Client: The site on this target poses a mixed problem. Leucine, isoleucine, methionine and phenylalanine side chains want to be buried away from water, while acids, a lysine and a histidine among them want partners of suitable charge or polarity. The target is a cobalamin-binding protein from Chloroflexota, and the binder is a small protein that lays two helices across the site.
Target sequence: MEISPEYQNLINAIENGDSQEGVSEAKKLNDSGHKIEDIFEKAIVPCLQDIGDRFSRLELFLPEMMEAADVVKAIHKEMESRLEAGQKVASSGKVVIGTVFGDIHDIGKNIVSSMLEVNGFEVYDLGINVSAQDFVRRARETDADIIAMSSLLTTSIPYMSDVIELLQSNENDRKRFKVLVGGGPMTPEAAKKIGSDGFGKDASDAVKQARALVTK
Starting binder: MSERERRLIRRRRRELLAFIERLQDFIEDSEPPGKSSSRFRRIFRRIYLMLIAFLQQALQEIEERE

The two are predicted to dock like this:
Amino acid sequence: MEISPEYQNLINAIENGDSQEGVSEAKKLNDSGHKIEDIFEKAIVPCLQDIGDRFSRLELFLPEMMEAADVVKAIHKEMESRLEAGQKVASSGKVVIGTVFGDIHDIGKNIVSSMLEVNGFEVYDLGINVSAQDFVRRARETDADIIAMSSLLTTSIPYMSDVIELLQSNENDRKRFKVLVGGGPMTPEAAKKIGSDGFGKDASDAVKQARALVTK
Amino acid sequence: MSERERRLIRRRRRELLAFIERLQDFIEDSEPPGKSSSRFRRIFRRIYLMLIAFLQQALQEIEERE
Repeated sequence: MEISPEYQNLINAIENGDSQEGVSEAKKLNDSGHKIEDIFEKAIVPCLQDIGDRFSRLELFLPEMMEAADVVKAIHKEMESRLEAGQKVASSGKVVIGTVFGDIHDIGKNIVSSMLEVNGFEVYDLGINVSAQDFVRRARETDADIIAMSSLLTTSIPYMSDVIELLQSNENDRKRFKVLVGGGPMTPEAAKKIGSDGFGKDASDAVKQARALVTK
Repeated sequence: MSERERRLIRRRRRELLAFIERLQDFIEDSEPPGKSSSRFRRIFRRIYLMLIAFLQQALQEIEERE
């Protein structure tokens, strides 16, 4: 795992349990133009994943992990106040998101959902194991711009096709809702084959794709 | 398994559960009374749940020893 040198001070603060320095470094990064989503996806998540892996290998113990969690909570509080100050910005678009029928994995979907919200999208999260009918119904109710679907199981990809086929059976729905797909087994080729409008290879890419889809 | 080993395992189990409870408190604290910003809840909620998952795995390993 490679982490950009610009995030190293933030990562050090989290690993050292230094809440004041962690908040200071996160603020400096954001003030200098790093998007909150990049700070989160490129620094904080990988840092905590590494801490969790080291904990599992008995290379790091509960007090150190708790101190790191405390730093992340302090950063959380600071970033929350910054987003409140920017709340007057118009919505970037509306997204209905869920994990398709037959799939109960939600970690990647929840990260994407959170990243979309930070980037100004109104997100309507349907959870896991979502039927094609529920995707379309909720998209109509919210007047969504995007239906976003996630899967971690290759066997669940046909249920993504079911959603797209349901949209295609009604020309108004197909014109109205853009379809964004993602998840570990999904490839650009598979996404195109099932008829989706975009493919997100990770959470950051999903935000980029969502932004492109709402601007055509 | 000795009684000393059983006491160490019970102590570790209690420590893991206490940490999980504290992370659950972090999740609940992210729901402000006035609903200041819902878009941040999920970012940090996912981080806290990731840490809980590591702790739950450690708990499962302890229970499998028994």

Consultant: One caution applies throughout. The complexes are computer models, and each effect on binding is a prediction drawn from scoring those modelled interfaces, not a measurement. The starting design is the first running best.

Client: Begin near the end of the binder's first helix, where Asp29 forms a salt bridge with the target's Lys73. Is D29L tolerated without loss of affinity?

Consultant: Yes, tolerated, with predicted affinity about unchanged. Leu29 has no steady contact with the target, and the binder's Tyr48 also stops packing on Lys73, while the binder's Ile47 gains the target's Val45. The salt bridge is probably worth little here, perhaps because a charge pair exposed to water gains little overall. D29L is not carried forward.

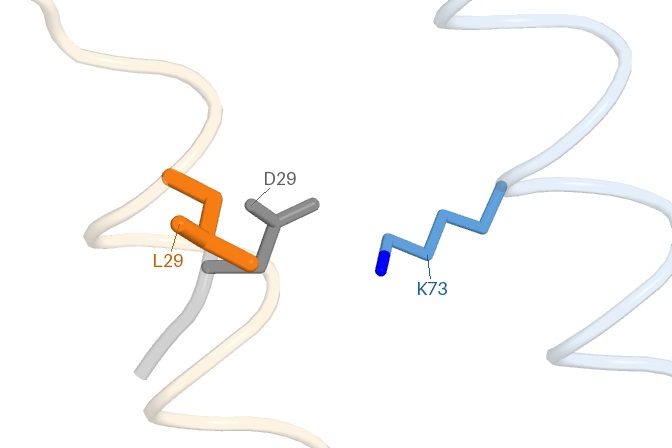
Close-up of D29L, with the old binder side chain gray, the new one orange and the target's Lys73 blue. Each close-up shows one of several predicted models, with close polar atoms joined by dashes; some don't hold up in repeat predictions, and the text doesn't count them.

Client: Next, a double mutant, R22K with L55Q. On the first helix, Arg22 packs on the target's Met66 and pairs with its Asp70. On the second, Leu55 packs on the target's Phe55 and Met65. True or false: the pair would cost the binder some of its binding to the target.

Consultant: True, some binding is predicted to be lost. Lys22 keeps the salt bridge to Asp70 but not the packing on Met66. Gln55 still touches the target's Phe55 but loses Met65. A polar amide is a poor match for that oily pocket, which may be the reason, though the two mutations aren't separated here. The running best stays as it was.

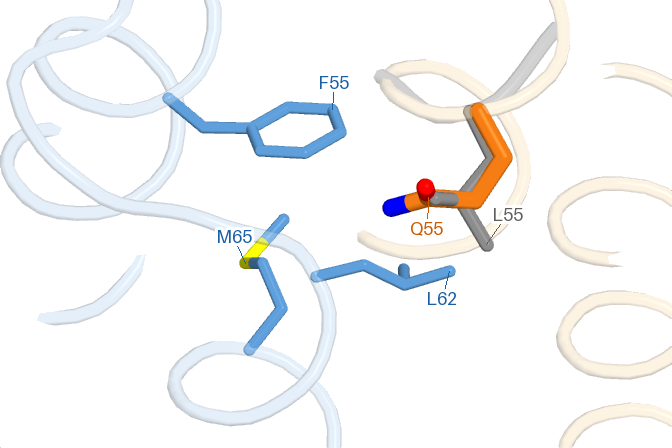
Close-up of L55Q in the binder, with the target's Phe55, Leu62 and Met65.

Client: D29N comes with S38P. Asp29 still pairs with the target's Lys73 in the running best, and Ser38, in the loop between the helices, touches nothing steadily. True or false: compared with the running best, this mutant changes binding to the target very little.

Consultant: False; binding is predicted to deteriorate. Neither new residue has a steady target contact, and the binder's Phe26 loses the target's Ala69. Since D29L alone was tolerated, suspicion falls on the proline, which restricts the backbone, but S38P isn't tested by itself. Neither mutation is kept.

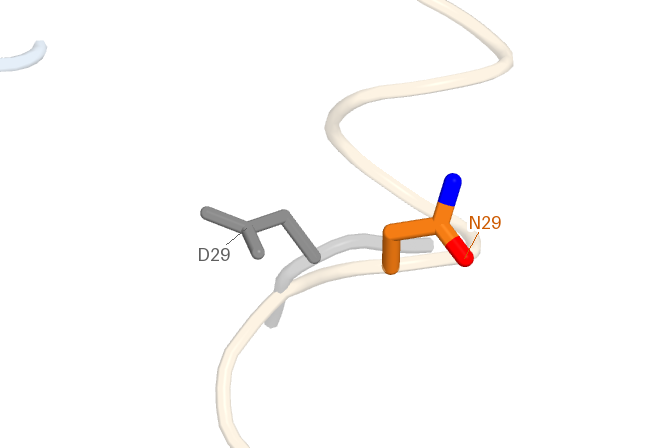
Close-up of D29N in the binder, where no target residue is close enough to be drawn.

Client: Consider R12M with F44L. Arg12, on the first helix, only grazes the target's Phe55 and Leu58. Phe44, on the second, packs on the target's Val72, Ile75 and His76. Does the pair raise, lower, or preserve binding to the target?

Consultant: It lowers predicted binding, and by a large margin. The model finds no reliable placement for this mutant, so there are no new contacts to interpret and no way to divide the blame. The running best is unchanged.

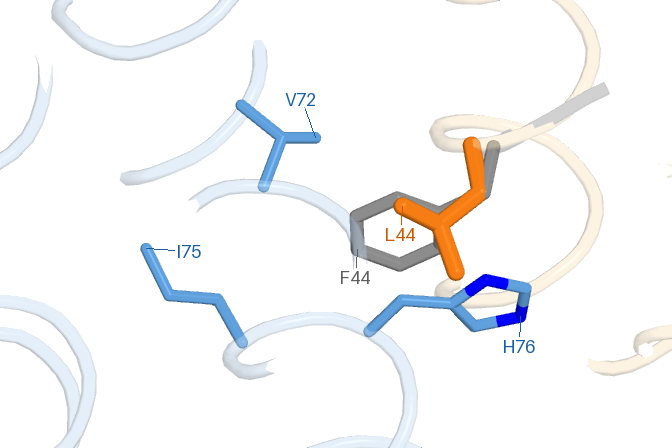
Close-up of F44L in the binder, with the target's Val72, Ile75 and His76.

Client: Back to Asp29 and its salt bridge with the target's Lys73. What does D29Q do to the binder's affinity for the target?

Consultant: Nothing meaningful; predicted affinity holds about steady. Gln29 swaps the salt bridge for a hydrogen bond to Lys73. Nearby contacts shuffle: the binder's Arg39 gains a salt bridge with the target's Glu37, while Phe26 loses Ala69. As with D29L, the charge at this position appears dispensable. D29Q is not carried forward.

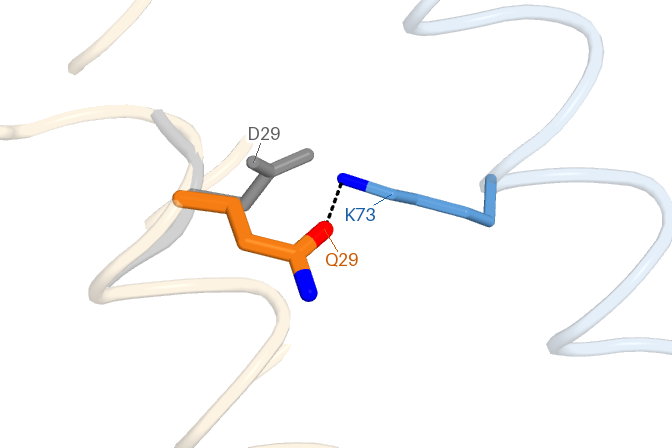
Close-up of D29Q in the binder, with the target's Lys73.

Client: Ser36 sits in the loop and has no steady target contact. Is S36N tolerated without loss of affinity?

Consultant: Yes, with predicted affinity about the same. Asn36 makes no steady contact either, and the only change is that the binder's Ile47 gains the target's Val45. One small polar residue replaces another away from the interface, so little effect is unsurprising. The running best stays.

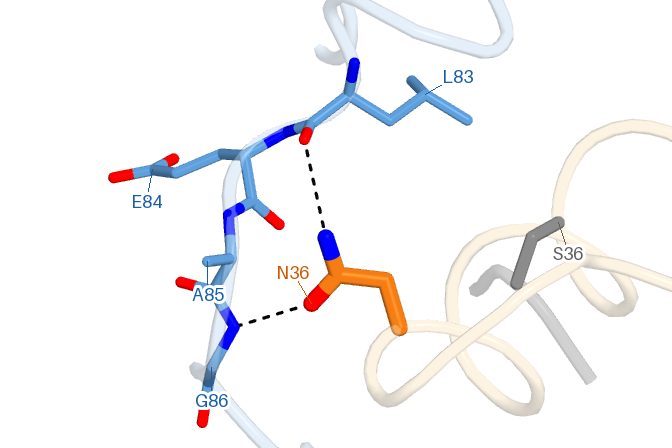
Close-up of S36N in the binder, with the target's Leu83, Glu84, Ala85 and Gly86.

Client: F44L returns, now with R46D. Phe44 packs on the target's Val72, Ile75 and His76, and Arg46, also on the second helix, packs on its Ile111. True or false: this pair would cost the binder some of its binding to the target.

Consultant: True, a loss is predicted. Leu44 packs on Lys73 and His76. Asp46 reaches Ser114 with packing and a hydrogen bond, but gives up Ile111. A short, charged side chain covers oily surface poorly, which may explain part of the loss, but the mutations aren't separated. Neither is kept.

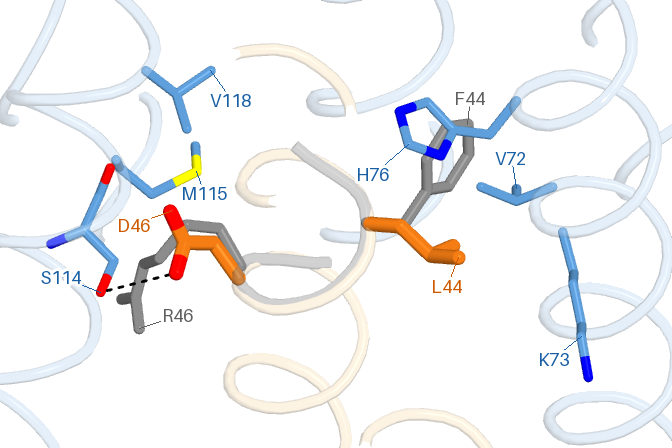
Close-up of R46D and F44L in the binder, with the target's Val72, Lys73, His76, Ser114, Met115 and Val118.

Client: Tyr48, on the second helix, packs on the target's Lys73 and His76 and hydrogen-bonds to His76. True or false: compared with the running best, Y48R changes binding to the target very little.

Consultant: False; binding is predicted to deteriorate badly. The model gives no dependable pose, so the new contacts are unknown. A likely reason is charge: arginine puts a positive group beside the positive Lys73 and removes the aromatic ring. The running best is unchanged.

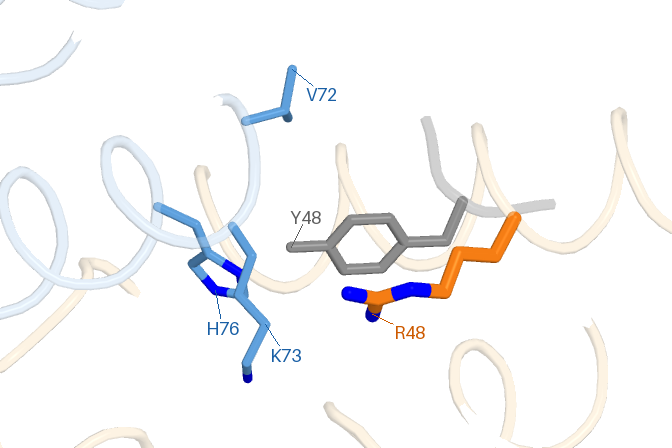
Close-up of Y48R in the binder, with the target's Val72, Lys73 and His76.

Client: Consider E15I with L23Y, both on the first helix. Glu15 is only marginally in touch with the target's Leu62, and Leu23 with its Ala69. Does the pair raise, lower, or preserve binding to the target?

Consultant: It lowers it, and the predicted drop is large. Again no trustworthy pose emerges, so the contacts can't explain the result or say which mutation matters more. Both are dropped.

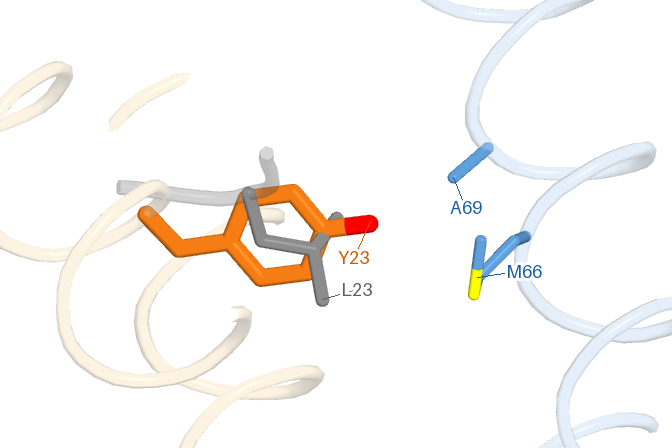
Close-up of L23Y in the binder, with the target's Met66 and Ala69.

Client: R22K now comes with R46Y. Arg22 packs on the target's Met66 and pairs with its Asp70, while Arg46 packs on its Ile111. What does this pair do to the binder's affinity for the target?

Consultant: It raises predicted affinity. Lys22 keeps the salt bridge with Asp70. Tyr46 packs on the target's Phe40, Val45, Ser114, Met115 and Val118, a much wider footprint than Arg46 had. A broad aromatic ring suits that mostly oily surface, though the gain belongs to the pair as tested. Both mutations are carried forward into a new running best.

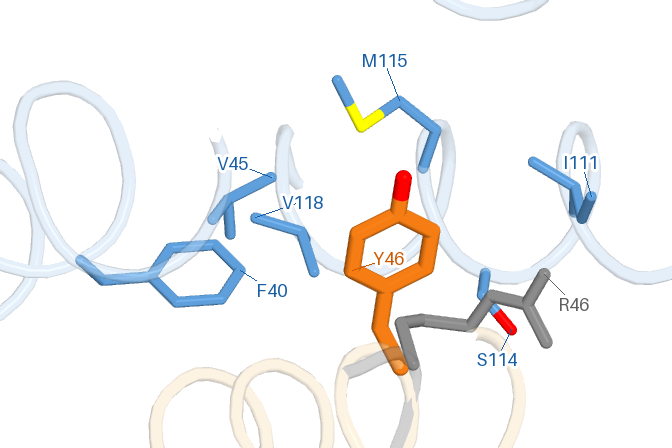
Close-up of R46Y in the binder, with the target's Phe40, Val45, Ile111, Ser114, Met115 and Val118.

Client: On that background, Leu55 still packs on the target's Phe55 and Met65. Is L55F tolerated without loss of affinity?

Consultant: No, affinity is predicted to fall sharply. Phe55 of the binder packs on the target's Gly52 instead, and the binder's Phe19 loses Leu62. The larger ring probably doesn't fit where leucine did. L55F is rejected.

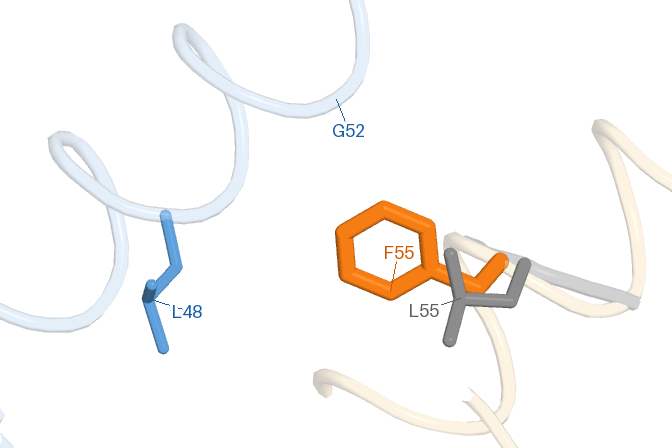
Close-up of L55F in the binder, with the target's Leu48 and Gly52.

Client: F44L by itself, then. In the running best, Phe44 packs on the target's Val72 and His76. True or false: the mutation would cost the binder some of its binding to the target.

Consultant: False; it is predicted to gain binding. Leu44 packs on Phe40 and His76, and the binder's Arg42 and Ala53 pick up Val118 and Ile111, although Tyr48 loses its hydrogen bond to His76. The smaller side chain may let the helix settle better. This gain arises with Lys22 and Tyr46 in place, so it needn't hold in the starting design. F44L is carried forward.

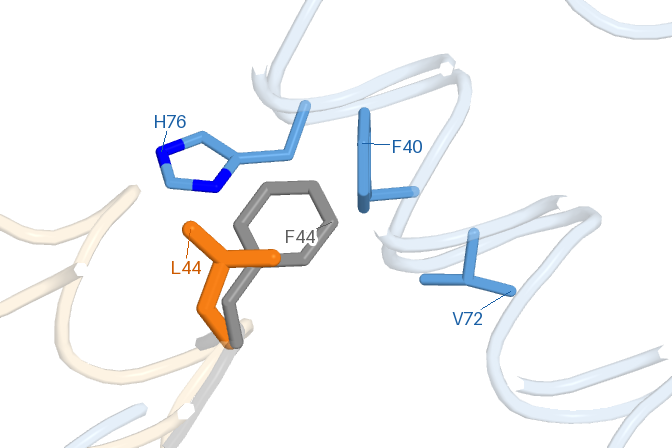
Close-up of F44L in the binder, with the target's Phe40, Val72 and His76.

Client: Leu49, on the second helix, only skims the target's Ile111 and Ser114. True or false: compared with the running best, L49K changes binding to the target very little.

Consultant: False; binding is predicted to improve. Lys49 skims the same two residues, so its direct contacts don't explain the gain. Perhaps a charged side chain is simply more at ease than leucine at a place so little buried. L49K joins the running best.

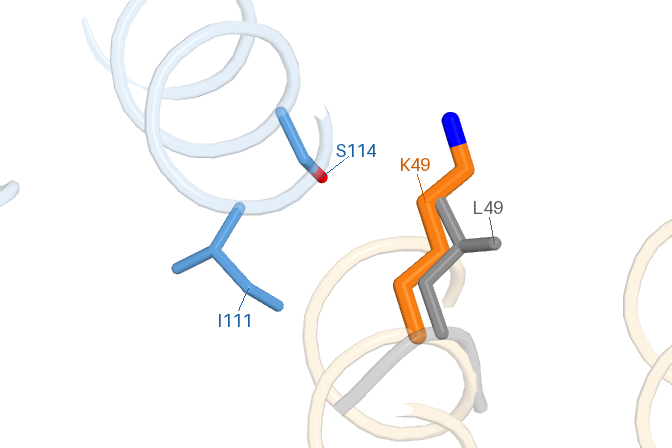
Close-up of L49K in the binder, with the target's Ile111 and Ser114.

Client: Consider E15K with S36L. Glu15 makes slight contact with the target's Leu62, and Ser36 in the loop has no steady contact. Does the pair raise, lower, or preserve binding to the target?

Consultant: It lowers it, with a large predicted loss. Lys15 makes only slight contact with Met66, and Leu36 has no steady partner. Elsewhere, the binder's Phe19 loses Leu62 and Met65, and Lys22 loses its salt bridge with Asp70. Those losses fit the result, but not which mutation causes them. Neither is kept.

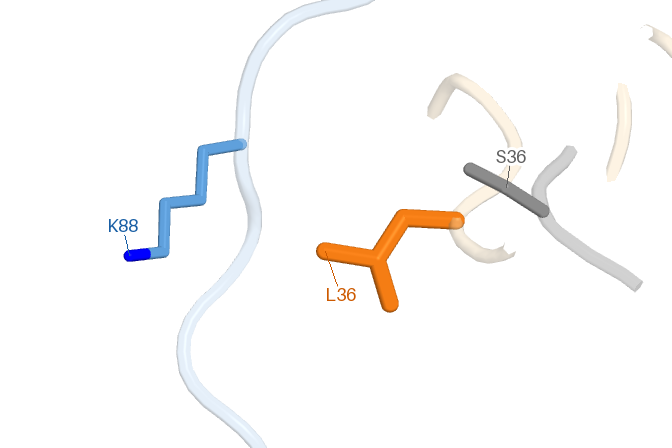
Close-up of S36L in the binder, with the target's Lys88.

Client: L55F again, now with Leu44 and Lys49 in the running best. Leu55 packs on the target's Phe55 and Met65. What does the mutation do to the binder's affinity for the target?

Consultant: It lowers it, again by a large predicted margin. The new ring does find oily neighbors, packing on Leu62, Met65, Met66 and Ala69. But the binder's Phe19 loses Leu62 and Met65, and Lys22 loses Asp70. The bulky ring probably displaces partners that were already working. The running best stands.

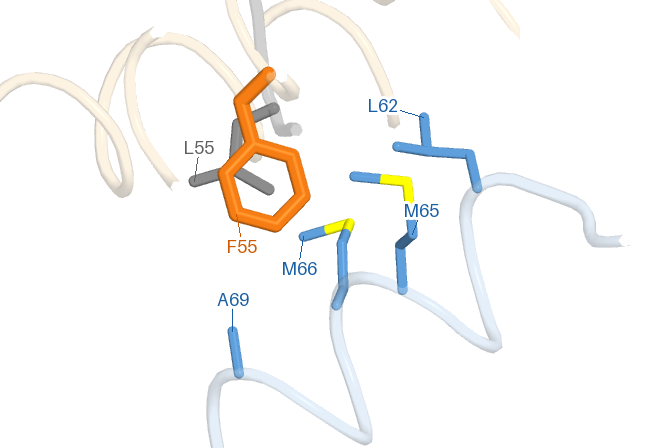
Close-up of L55F in the binder, with the target's Leu62, Met65, Met66 and Ala69.

Client: Which design is the overall best?

Consultant: The one carrying R22K, R46Y, F44L and L49K, predicted to bind far better than the start.
Final binder: MSERERRLIRRRRRELLAFIEKLQDFIEDSEPPGKSSSRFRRILRYIYKMLIAFLQQALQEIEERE

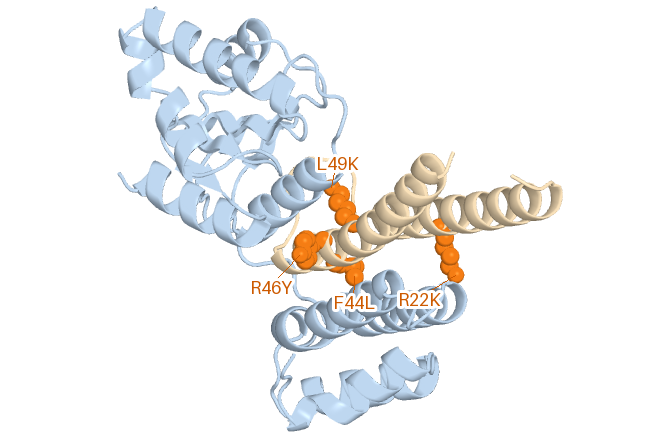
The whole final complex, with the target pale blue, the binder pale orange and the side chains that differ from the start as orange spheres.

Client: What, then, does this target want from a binder?

Consultant: The predictions favor oily side chains along both helices. On the first, Leu16, Phe19 and Phe26 cover the target's Leu62, Met65, Met66 and Ala69, with a positive residue at 22 to pair with Asp70. On the second, Ile47, Met50 and Leu51 cover Leu48 and its neighbors.

Position 55 favors leucine: phenylalanine fails on two backgrounds, and glutamine does poorly in a pair. Position 46 favors a broad aromatic residue over aspartate, though both were tested only in pairs. Position 44 accepts leucine once Lys22 and Tyr46 are present, while its earlier pairings did poorly. Tyrosine at 48 is worth keeping, and arginine there is best avoided near Lys73. Lysine suits the lightly touching position 49.

Position 29 is forgiving, since leucine and glutamine are both tolerated, and so is asparagine at 36. Be wary of proline at 38 and of changes at 15, although each was tried only alongside another mutation. Whether any of these designs really binds remains unknown.